The binder covers a mostly helical surface of the bacterial S23 ribosomal protein, where exposed hydrophobic side chains lie among acidic and polar ones. The binder is a nanobody, numbered sequentially along its chain rather than by an antibody scheme. Nothing here has been made or tested, so every structure and binding effect is a prediction.

Target: MRSHRQLTVWQRAIELAFAIYDLTKHFPPDEHFGLTSQLRRAAVSIPSNIAEGQSRDTRGEFRHFLGISRGSLAELQTQLVLAKGLHLGDPTAIDNCESLATEVTLMLIALQNSLPKQ

Starting nanobody: QVQLVESGGSLVQPGGSLRLSCAASGRTFDLRTMGWFRQAPGKEREFVAAITMRLGFTNYADSAKGRFTLSRDNTKNTVYLQMNSLKPDDTAVYYCAATRYYRLTSSFENADYWGQGTQVTVSS

Computed backbone of the complex, before any changes:
């Protein structure tokens, strides 16, 4: 893997981030420093940490940063449950984001399992 | 409302090449992914390739990898499928599909819009 831009999981994480920005674009202004900010921060962190891990010297370091991305995914998934329960945004867009988050999670698990532990 | 119009289907000899086009018109501003499916006689419609419109990320079915290249022209809301090294097994009606969602996964049920199809026939 020579560049993170060629990683399918990175590409999917970028599309998830776009979907999150499209979803939160229409959240009420009261959420500007609430779920809008939190969802966008988590969504940006996921592809950022995949790219950071890919740039490192060892497979162990790569595995570590993929773990950070998985943490941000769990955070984002929790925030989507909250957005759904609070009726924030288009419900179809929330479902699409949840589906993308699940796909990225499965890809991250598979990629981590292909790398040496510790 | 979005309309998809395919073109470029033809009769070609094995080993030949074709370029399919799909032009989207109407309310195209929220299209996120476009792609191609195909259906051979007596078979179910199957995924061929998809491209995301914003950054051009592609996904190909195993049968298409290495032989087909999907590209887009966002100024014309058009996607192109360059098909090389065509085989008789590629004979099918090729359908353009589009969705408002960010997807690279194959799924017929998730496309919002479908074209009428263009016939590709590969025979000696």
């Amino acid at each position: 893997m020579r560049s993170h831009r060629q990683l399918t999981v990175w590409q999917r994480a970028i599309e998830l981030a776009f979907a999150i920005y499209d979803l939160t674009k229409h959240f009420p202004p009261d959420e500007h420093f609430g779920l809008t900010s939190q969802l966008r921060r988590a969504a940006v962190s996921i592809p950022s940490n995949i790219a950071e891990g890919q740039s490192r010297d060892t497979r162990g370091e790569f595995r570590h940063f993929l773990g950070i991305s998985r943490g941000s995914l769990a955070e984002l998934q929790t925030q989507l449950v909250l957005a759904k329960g609070l009726h924030l945004g288009d419900p179809t867009a929330i479902d699409n984001c949840e589906s993308l988050a699940t796909e990225v999670t499965l890809m991250l698990i598979a990629l981590q399992n292909s790398l040496p532990k510790q | 409302q979005v309309q998809l119009v395919e073109s470029g289907g033809s009769l070609v000899q094995p080993g030949g090449s074709l370029r399919l086009s799909c032009a989207a018109s109407g309310r195209t501003f929220d299209l996120r992914t476009m792609g191609w499916f195909r259906q051979a006689p007596g078979k179910e419609r199957e995924f061929v390739a998809a491209i995301t419109m914003r950054l051009g990320f592609t996904n190909y079915a195993d049968s298409a990898k290495g032989r087909f290249t999907l590209s887009r022209d966002n100024t014309k809301n058009t996607v192109y499928l360059q098909m090389n090294s065509l085989k008789p097994d590629d004979t099918a009606v090729y359908y353009c599909a589009a969705t408002r969602y960010y997807r690279l996964t194959s799924s017929f049920e998730n496309a919002d819009y479908w074209g009428q199809g263009t016939q590709v026939t590969v025979s000696s």

At the outset, the nanobody's CDR1 forms a salt bridge from Arg32 to the target's Asp22. In CDR2, Thr52 meets the target's Glu15, Arg54 and Leu55 rest against its Phe18, and Phe57 spans its Trp10, Gln11, Ile14 and Glu15. In CDR3, Tyr101 lies on the target's Thr92 and Asn96, Leu104 meets its Arg12, and Tyr102 covers its Glu15, Phe18 and Ala19 while hydrogen bonding to Asp22. All substitutions are in the nanobody, and each design is built on and compared with the running best, initially this sequence.

The first design puts lysine in place of Phe57 and valine in place of Tyr101, and predicted binding is much weaker. No reliable binding arrangement emerges. Rings are removed from both CDR2 and CDR3, and either change could be responsible.

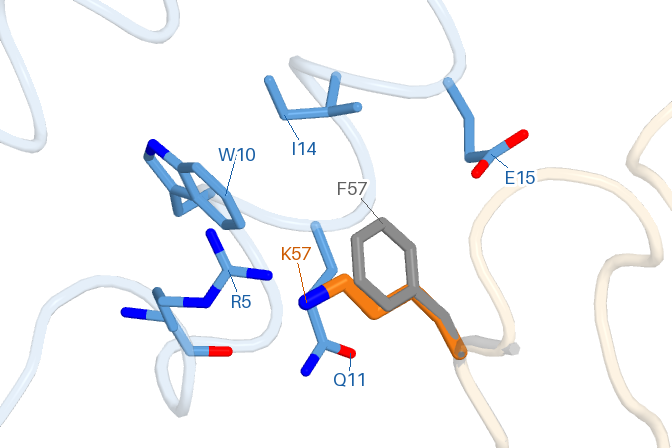
Lysine in place of Phe57, overlaid on the earlier pose near the target's Trp10, Gln11, Ile14 and Glu15, with the old side chain gray, the new one orange and target residues blue. In every panel, a dashed line is a polar contact in that particular model; a bond that most other predictions lack is treated as absent in the text.

Tyrosine in place of Phe57, with lysine in place of Arg103, gives a predicted loss. Both substitutions are conservative, and Arg103 only grazed the target, yet the nanobody's placement becomes uncertain. The added hydroxyl may be awkward to accommodate, though the contacts cannot confirm this.

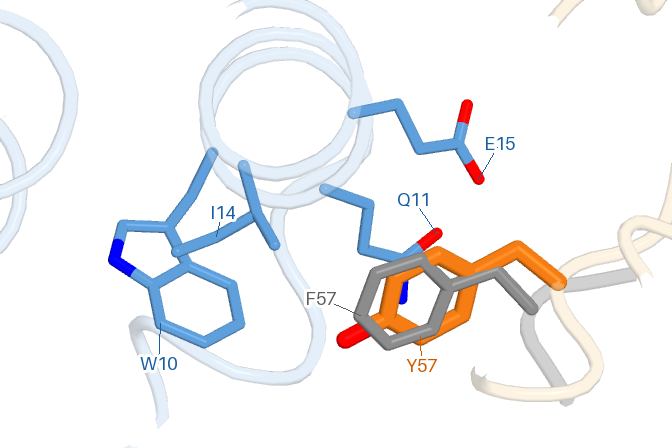
Tyrosine in place of Phe57, with the target's Trp10, Gln11, Ile14 and Glu15.

With histidine in place of Thr52 and threonine in place of Phe57, the predicted loss is large. The complex is poorly defined. Histidine might crowd the target's Glu15, while threonine is probably too short to cover what the phenyl ring did.

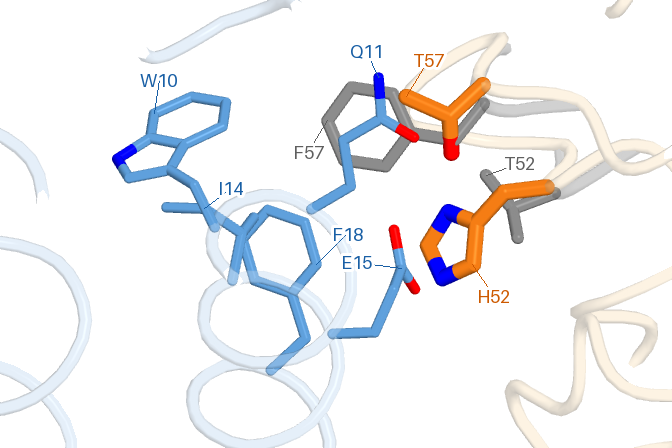
Histidine in place of Thr52 and threonine in place of Phe57, overlaid on the earlier pose by the target's Trp10, Glu15 and Phe18.

Tyrosine in place of Arg32 and isoleucine in place of Arg54 make predicted binding far weaker. Again no dependable pose is found. Tyrosine cannot keep the salt bridge to the target's Asp22, a plausible cause, although the contact with its Phe18 is altered too.

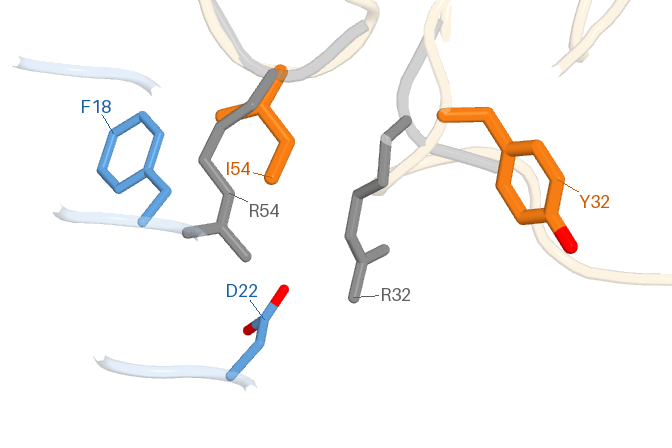
Tyrosine in place of Arg32 and isoleucine in place of Arg54, overlaid on the earlier pose by the target's Phe18 and Asp22.

Arginine in place of Phe57, with glutamine in place of Leu104, leaves predicted binding about the same. Arg57 gives up the target's Trp10 and Ile14 and approaches its like-charged Arg12, but forms a salt bridge with Glu15. Meanwhile, the nanobody's Leu55 spreads onto the target's Gln11, Ile14 and Glu15, and Gln104 hydrogen bonds to the target's Glu103. These additions may offset the missing ring. The starting sequence remains the running best.

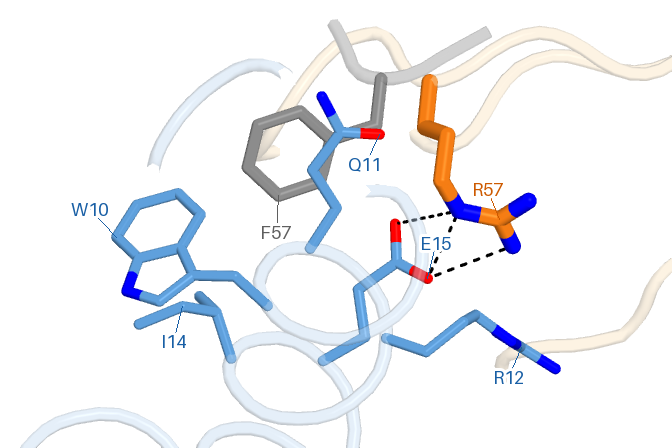
Arginine in place of Phe57, with the target's Trp10, Gln11, Arg12, Ile14 and Glu15.

Glutamine in place of Arg54 and serine in place of Leu104 bring a large predicted gain. Gln54 only brushes the target's Phe18, and Ser104 leaves its Arg12 to sit lightly by Ser99, Leu100 and Glu103. The new contacts of substance lie elsewhere: Leu55 reaches the target's Ile14 and Glu15, and Tyr101 hydrogen bonds to its Asp90. Smaller side chains may let the loops settle better, though neither can be credited alone. Both are carried forward in the new running best.

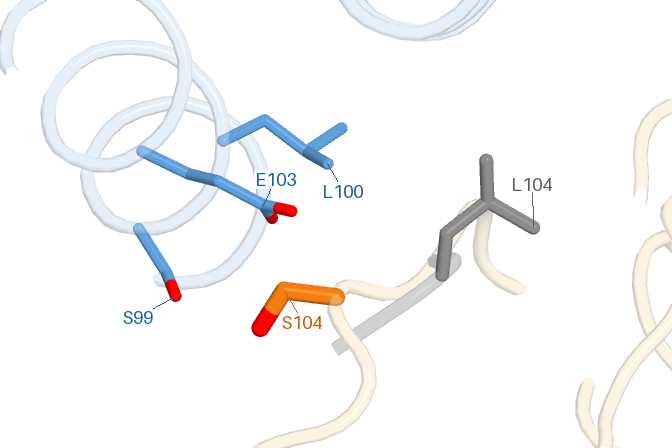
Serine in place of Leu104, with the old binder overlaid on the new pose by the target's Ser99, Leu100 and Glu103.

Valine in place of Leu55 and glycine in place of Tyr101 produce a large predicted loss. The shorter valine keeps the target's Phe18 but misses Ile14 and Glu15. Glycine surrenders the contacts with the target's Asp90, Thr92, Ala93 and Asn96, and the neighbouring Tyr102 loses a backbone hydrogen bond to Asn96.

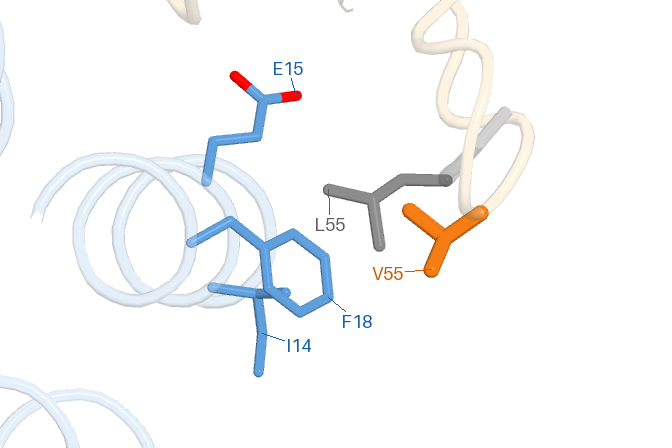
Valine in place of Leu55, with the target's Ile14, Glu15 and Phe18.

Predicted binding is weaker with serine in place of Thr52 and phenylalanine in place of Leu55. Serine makes only slight contact with the target's Glu15, and phenylalanine keeps Ile14 and Phe18 but not Glu15. A flat ring may fit here less well than branched leucine.

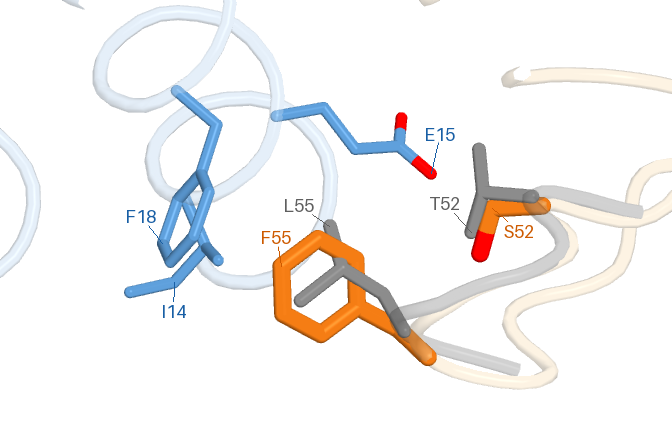
Serine in place of Thr52 and phenylalanine in place of Leu55, with the target's Ile14, Glu15 and Phe18.

Lysine in place of Thr52, with asparagine in place of Arg103, yields a large predicted loss. The binding arrangement is unresolved. Lysine could in principle pair with the target's Glu15, but may be too long for the space threonine occupied. The effect of shortening the lightly engaged Arg103 cannot be separated.

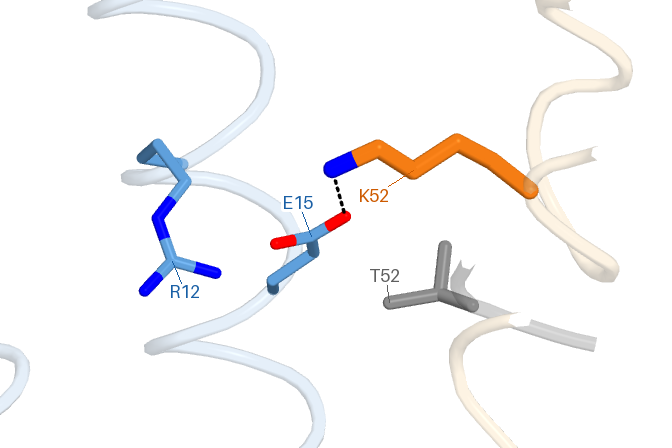
Lysine in place of Thr52, with the target's Arg12 and Glu15.

Serine in place of Leu55 and leucine in place of Ser104 weaken predicted binding. Ser55 retains just a glancing contact with the target's Phe18, the restored Leu104 finds no lasting partner, and Tyr102 loses its backbone bond to the target's Asn96. A small polar group seems a poor cover for the hydrophobic Ile14 and Phe18.

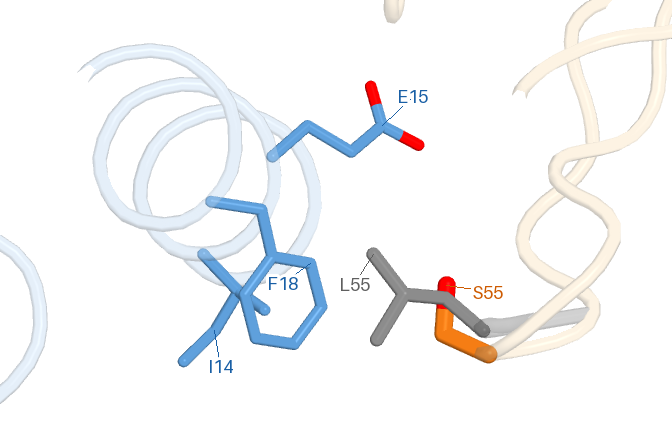
Serine in place of Leu55, with the target's Ile14, Glu15 and Phe18.

Serine in place of Thr52, together with phenylalanine in place of Tyr101, gives a predicted gain. This time Ser52 hydrogen bonds to the target's Glu15. Phe101 keeps the ring against the target's Thr92, Ala93 and Asn96. It has no hydroxyl for Asp90, but the nanobody's Arg100 now forms a salt bridge there. Both substitutions join the running best. Serine's different showing here suggests that Phe55 contributed to the earlier loss.

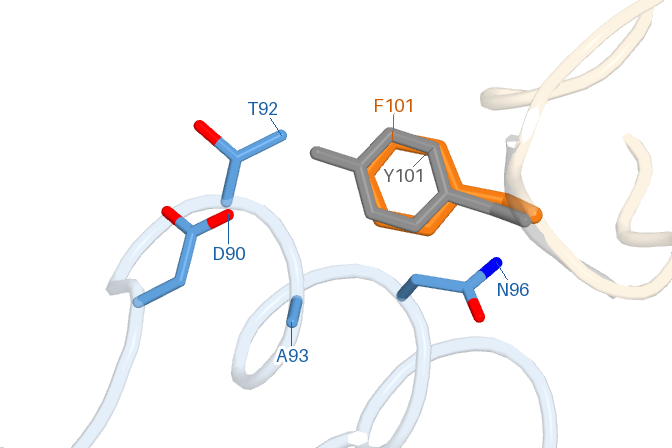
Phenylalanine in place of Tyr101, with the target's Asp90, Thr92, Ala93 and Asn96.

With tryptophan in place of Phe57 and histidine in place of Arg103, predicted binding is much weaker. Tryptophan meets the same target residues as phenylalanine, and histidine stays peripheral, but Ser52 loses its hydrogen bond to the target's Glu15. The larger ring may disturb CDR2, though the contacts hardly explain so large a drop.

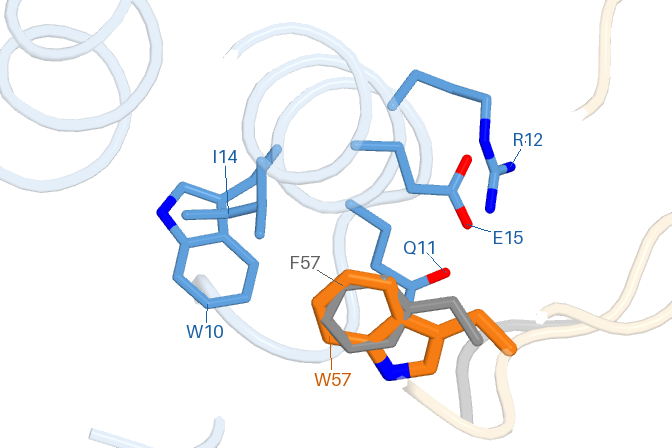
Tryptophan in place of Phe57, with the target's Trp10, Gln11, Ile14 and Glu15.

A large predicted loss follows from asparagine in place of Phe57 and glycine in place of Ser106. Asparagine keeps the target's Gln11 and hydrogen bonds to Glu15, but abandons Trp10 and Ile14. Glycine removes a hydrogen bond to the target's Ser99. The new polar contact apparently cannot repay both losses.

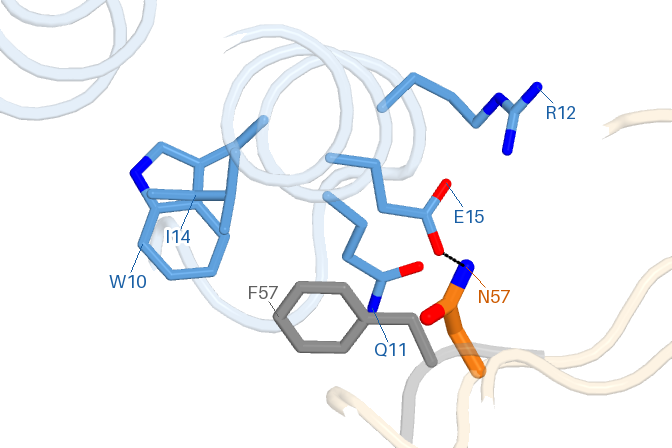
Asparagine in place of Phe57, with the target's Trp10, Gln11, Ile14 and Glu15.

Glycine in place of Phe101 and lysine in place of Ser106 result in a predicted loss. Neither new residue stays in touch with the target. The ring's contact with the target's Thr92, Ala93 and Asn96 disappears, as do the hydrogen bond to its Ser99 and the salt bridge from Arg100 to its Asp90.

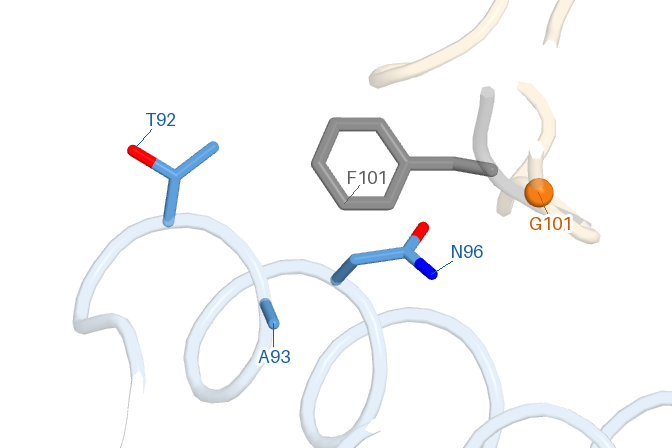
Glycine in place of Phe101, with the target's Thr92, Ala93 and Asn96.

Aspartate in place of Leu55 and asparagine in place of Phe57 leave predicted binding far weaker. No trustworthy pose remains. Both hydrophobic residues over the target's Ile14 become polar, and aspartate would probably bring a negative charge near its Glu15.

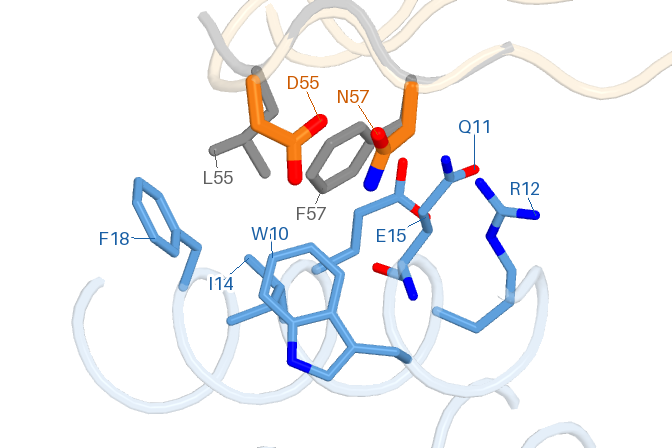
Aspartate in place of Leu55 and asparagine in place of Phe57, overlaid on the earlier pose by the target's Trp10, Ile14, Glu15 and Phe18.

For leucine in place of Phe57 and valine in place of Thr58, the predicted loss is large. Leucine touches the target's Gln11 and Glu15 but not Trp10 or Ile14, while position 58 remains marginal. Hydrophobicity alone seems insufficient without the ring's reach.

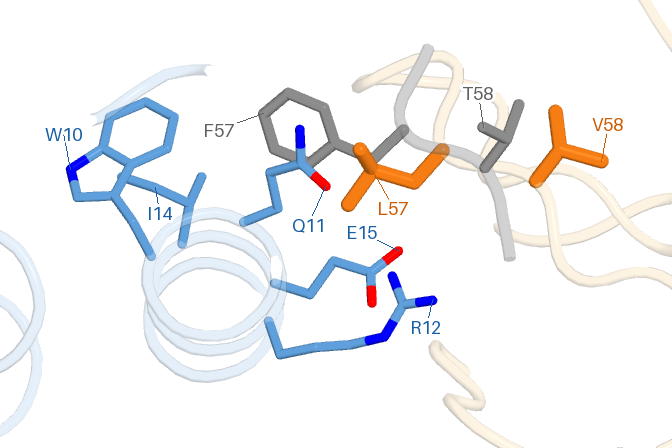
Leucine in place of Phe57 and valine in place of Thr58, with the target's Trp10, Gln11, Arg12, Ile14 and Glu15.

Tyrosine in place of Phe57, now with serine in place of Tyr102, makes predicted binding much weaker. As before with Tyr57, the pose is uncertain. Serine also removes the ring covering the target's Glu15, Phe18 and Ala19, which may deepen the loss.

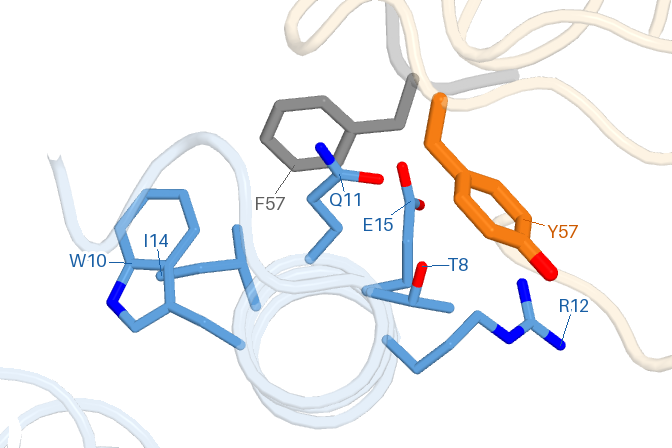
Tyrosine in place of Phe57, with the target's Trp10, Gln11, Ile14 and Glu15.

Tyrosine in place of Phe101 and glutamate in place of Thr105 leave predicted binding essentially unchanged. Tyrosine regains its hydrogen bond to the target's Asp90 as the Arg100 salt bridge disappears, suggesting an even exchange. Glu105 makes no steady contact, where threonine merely skimmed the target's Glu103. Neither substitution is kept.

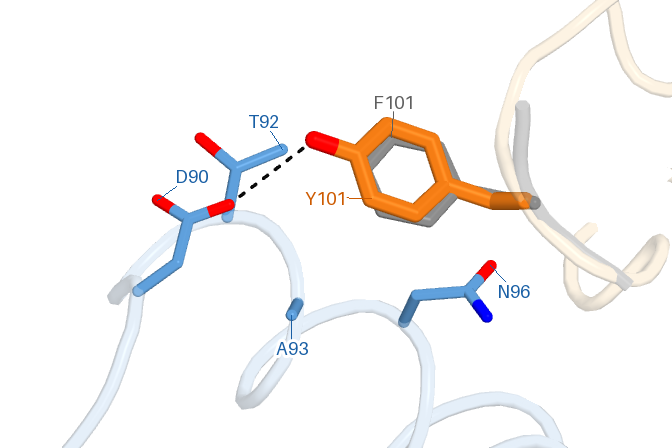
Tyrosine in place of Phe101, with the target's Asp90, Thr92, Ala93 and Asn96.

The best design overall carries Ser52, Gln54, Phe101 and Ser104. Its predicted binding is much stronger than the start's, and its interface is modelled with moderate confidence.

Final nanobody: QVQLVESGGSLVQPGGSLRLSCAASGRTFDLRTMGWFRQAPGKEREFVAAISMQLGFTNYADSAKGRFTLSRDNTKNTVYLQMNSLKPDDTAVYYCAATRFYRSTSSFENADYWGQGTQVTVSS

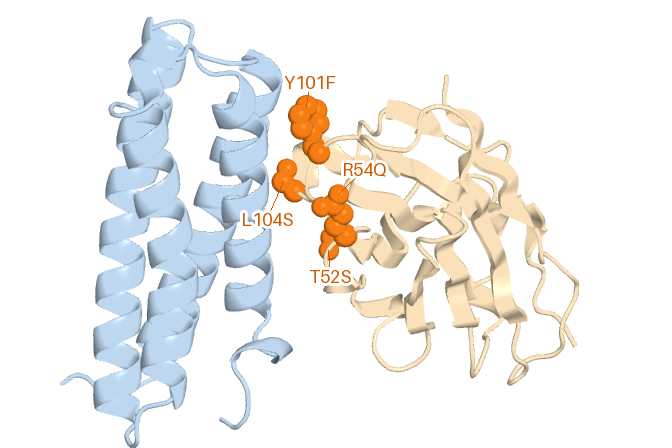
The final complex, with the target pale blue, the nanobody pale orange and side chains that differ from the start as orange spheres.

For this target, the predictions favor hydrophobic cover at the nanobody's positions 55, 57, 101 and 102. Leu55 and Phe57 suit the patch around the target's Trp10, Ile14 and Phe18, Tyr102 covers its Phe18 and Ala19, and either phenylalanine or tyrosine at 101 fits over its Thr92, Ala93 and Asn96. Around these, the favored polar pairs, nanobody residue first, are Arg32 with Asp22, Ser52 with Glu15, Arg100 with Asp90, Ser106 with Ser99, and Ser107 with Asn96. Gln54 and Ser104 are favored together over their bulkier predecessors.

Because substitutions came in pairs, the cautions are inferences. The predictions argue against bulk at the nanobody's position 52, short or polar side chains at 55, and removing the charge at 32 or the rings at 101 and 102. They also favor keeping Phe57: only the arginine design held level without it, and that one gained a salt bridge and other contacts in return.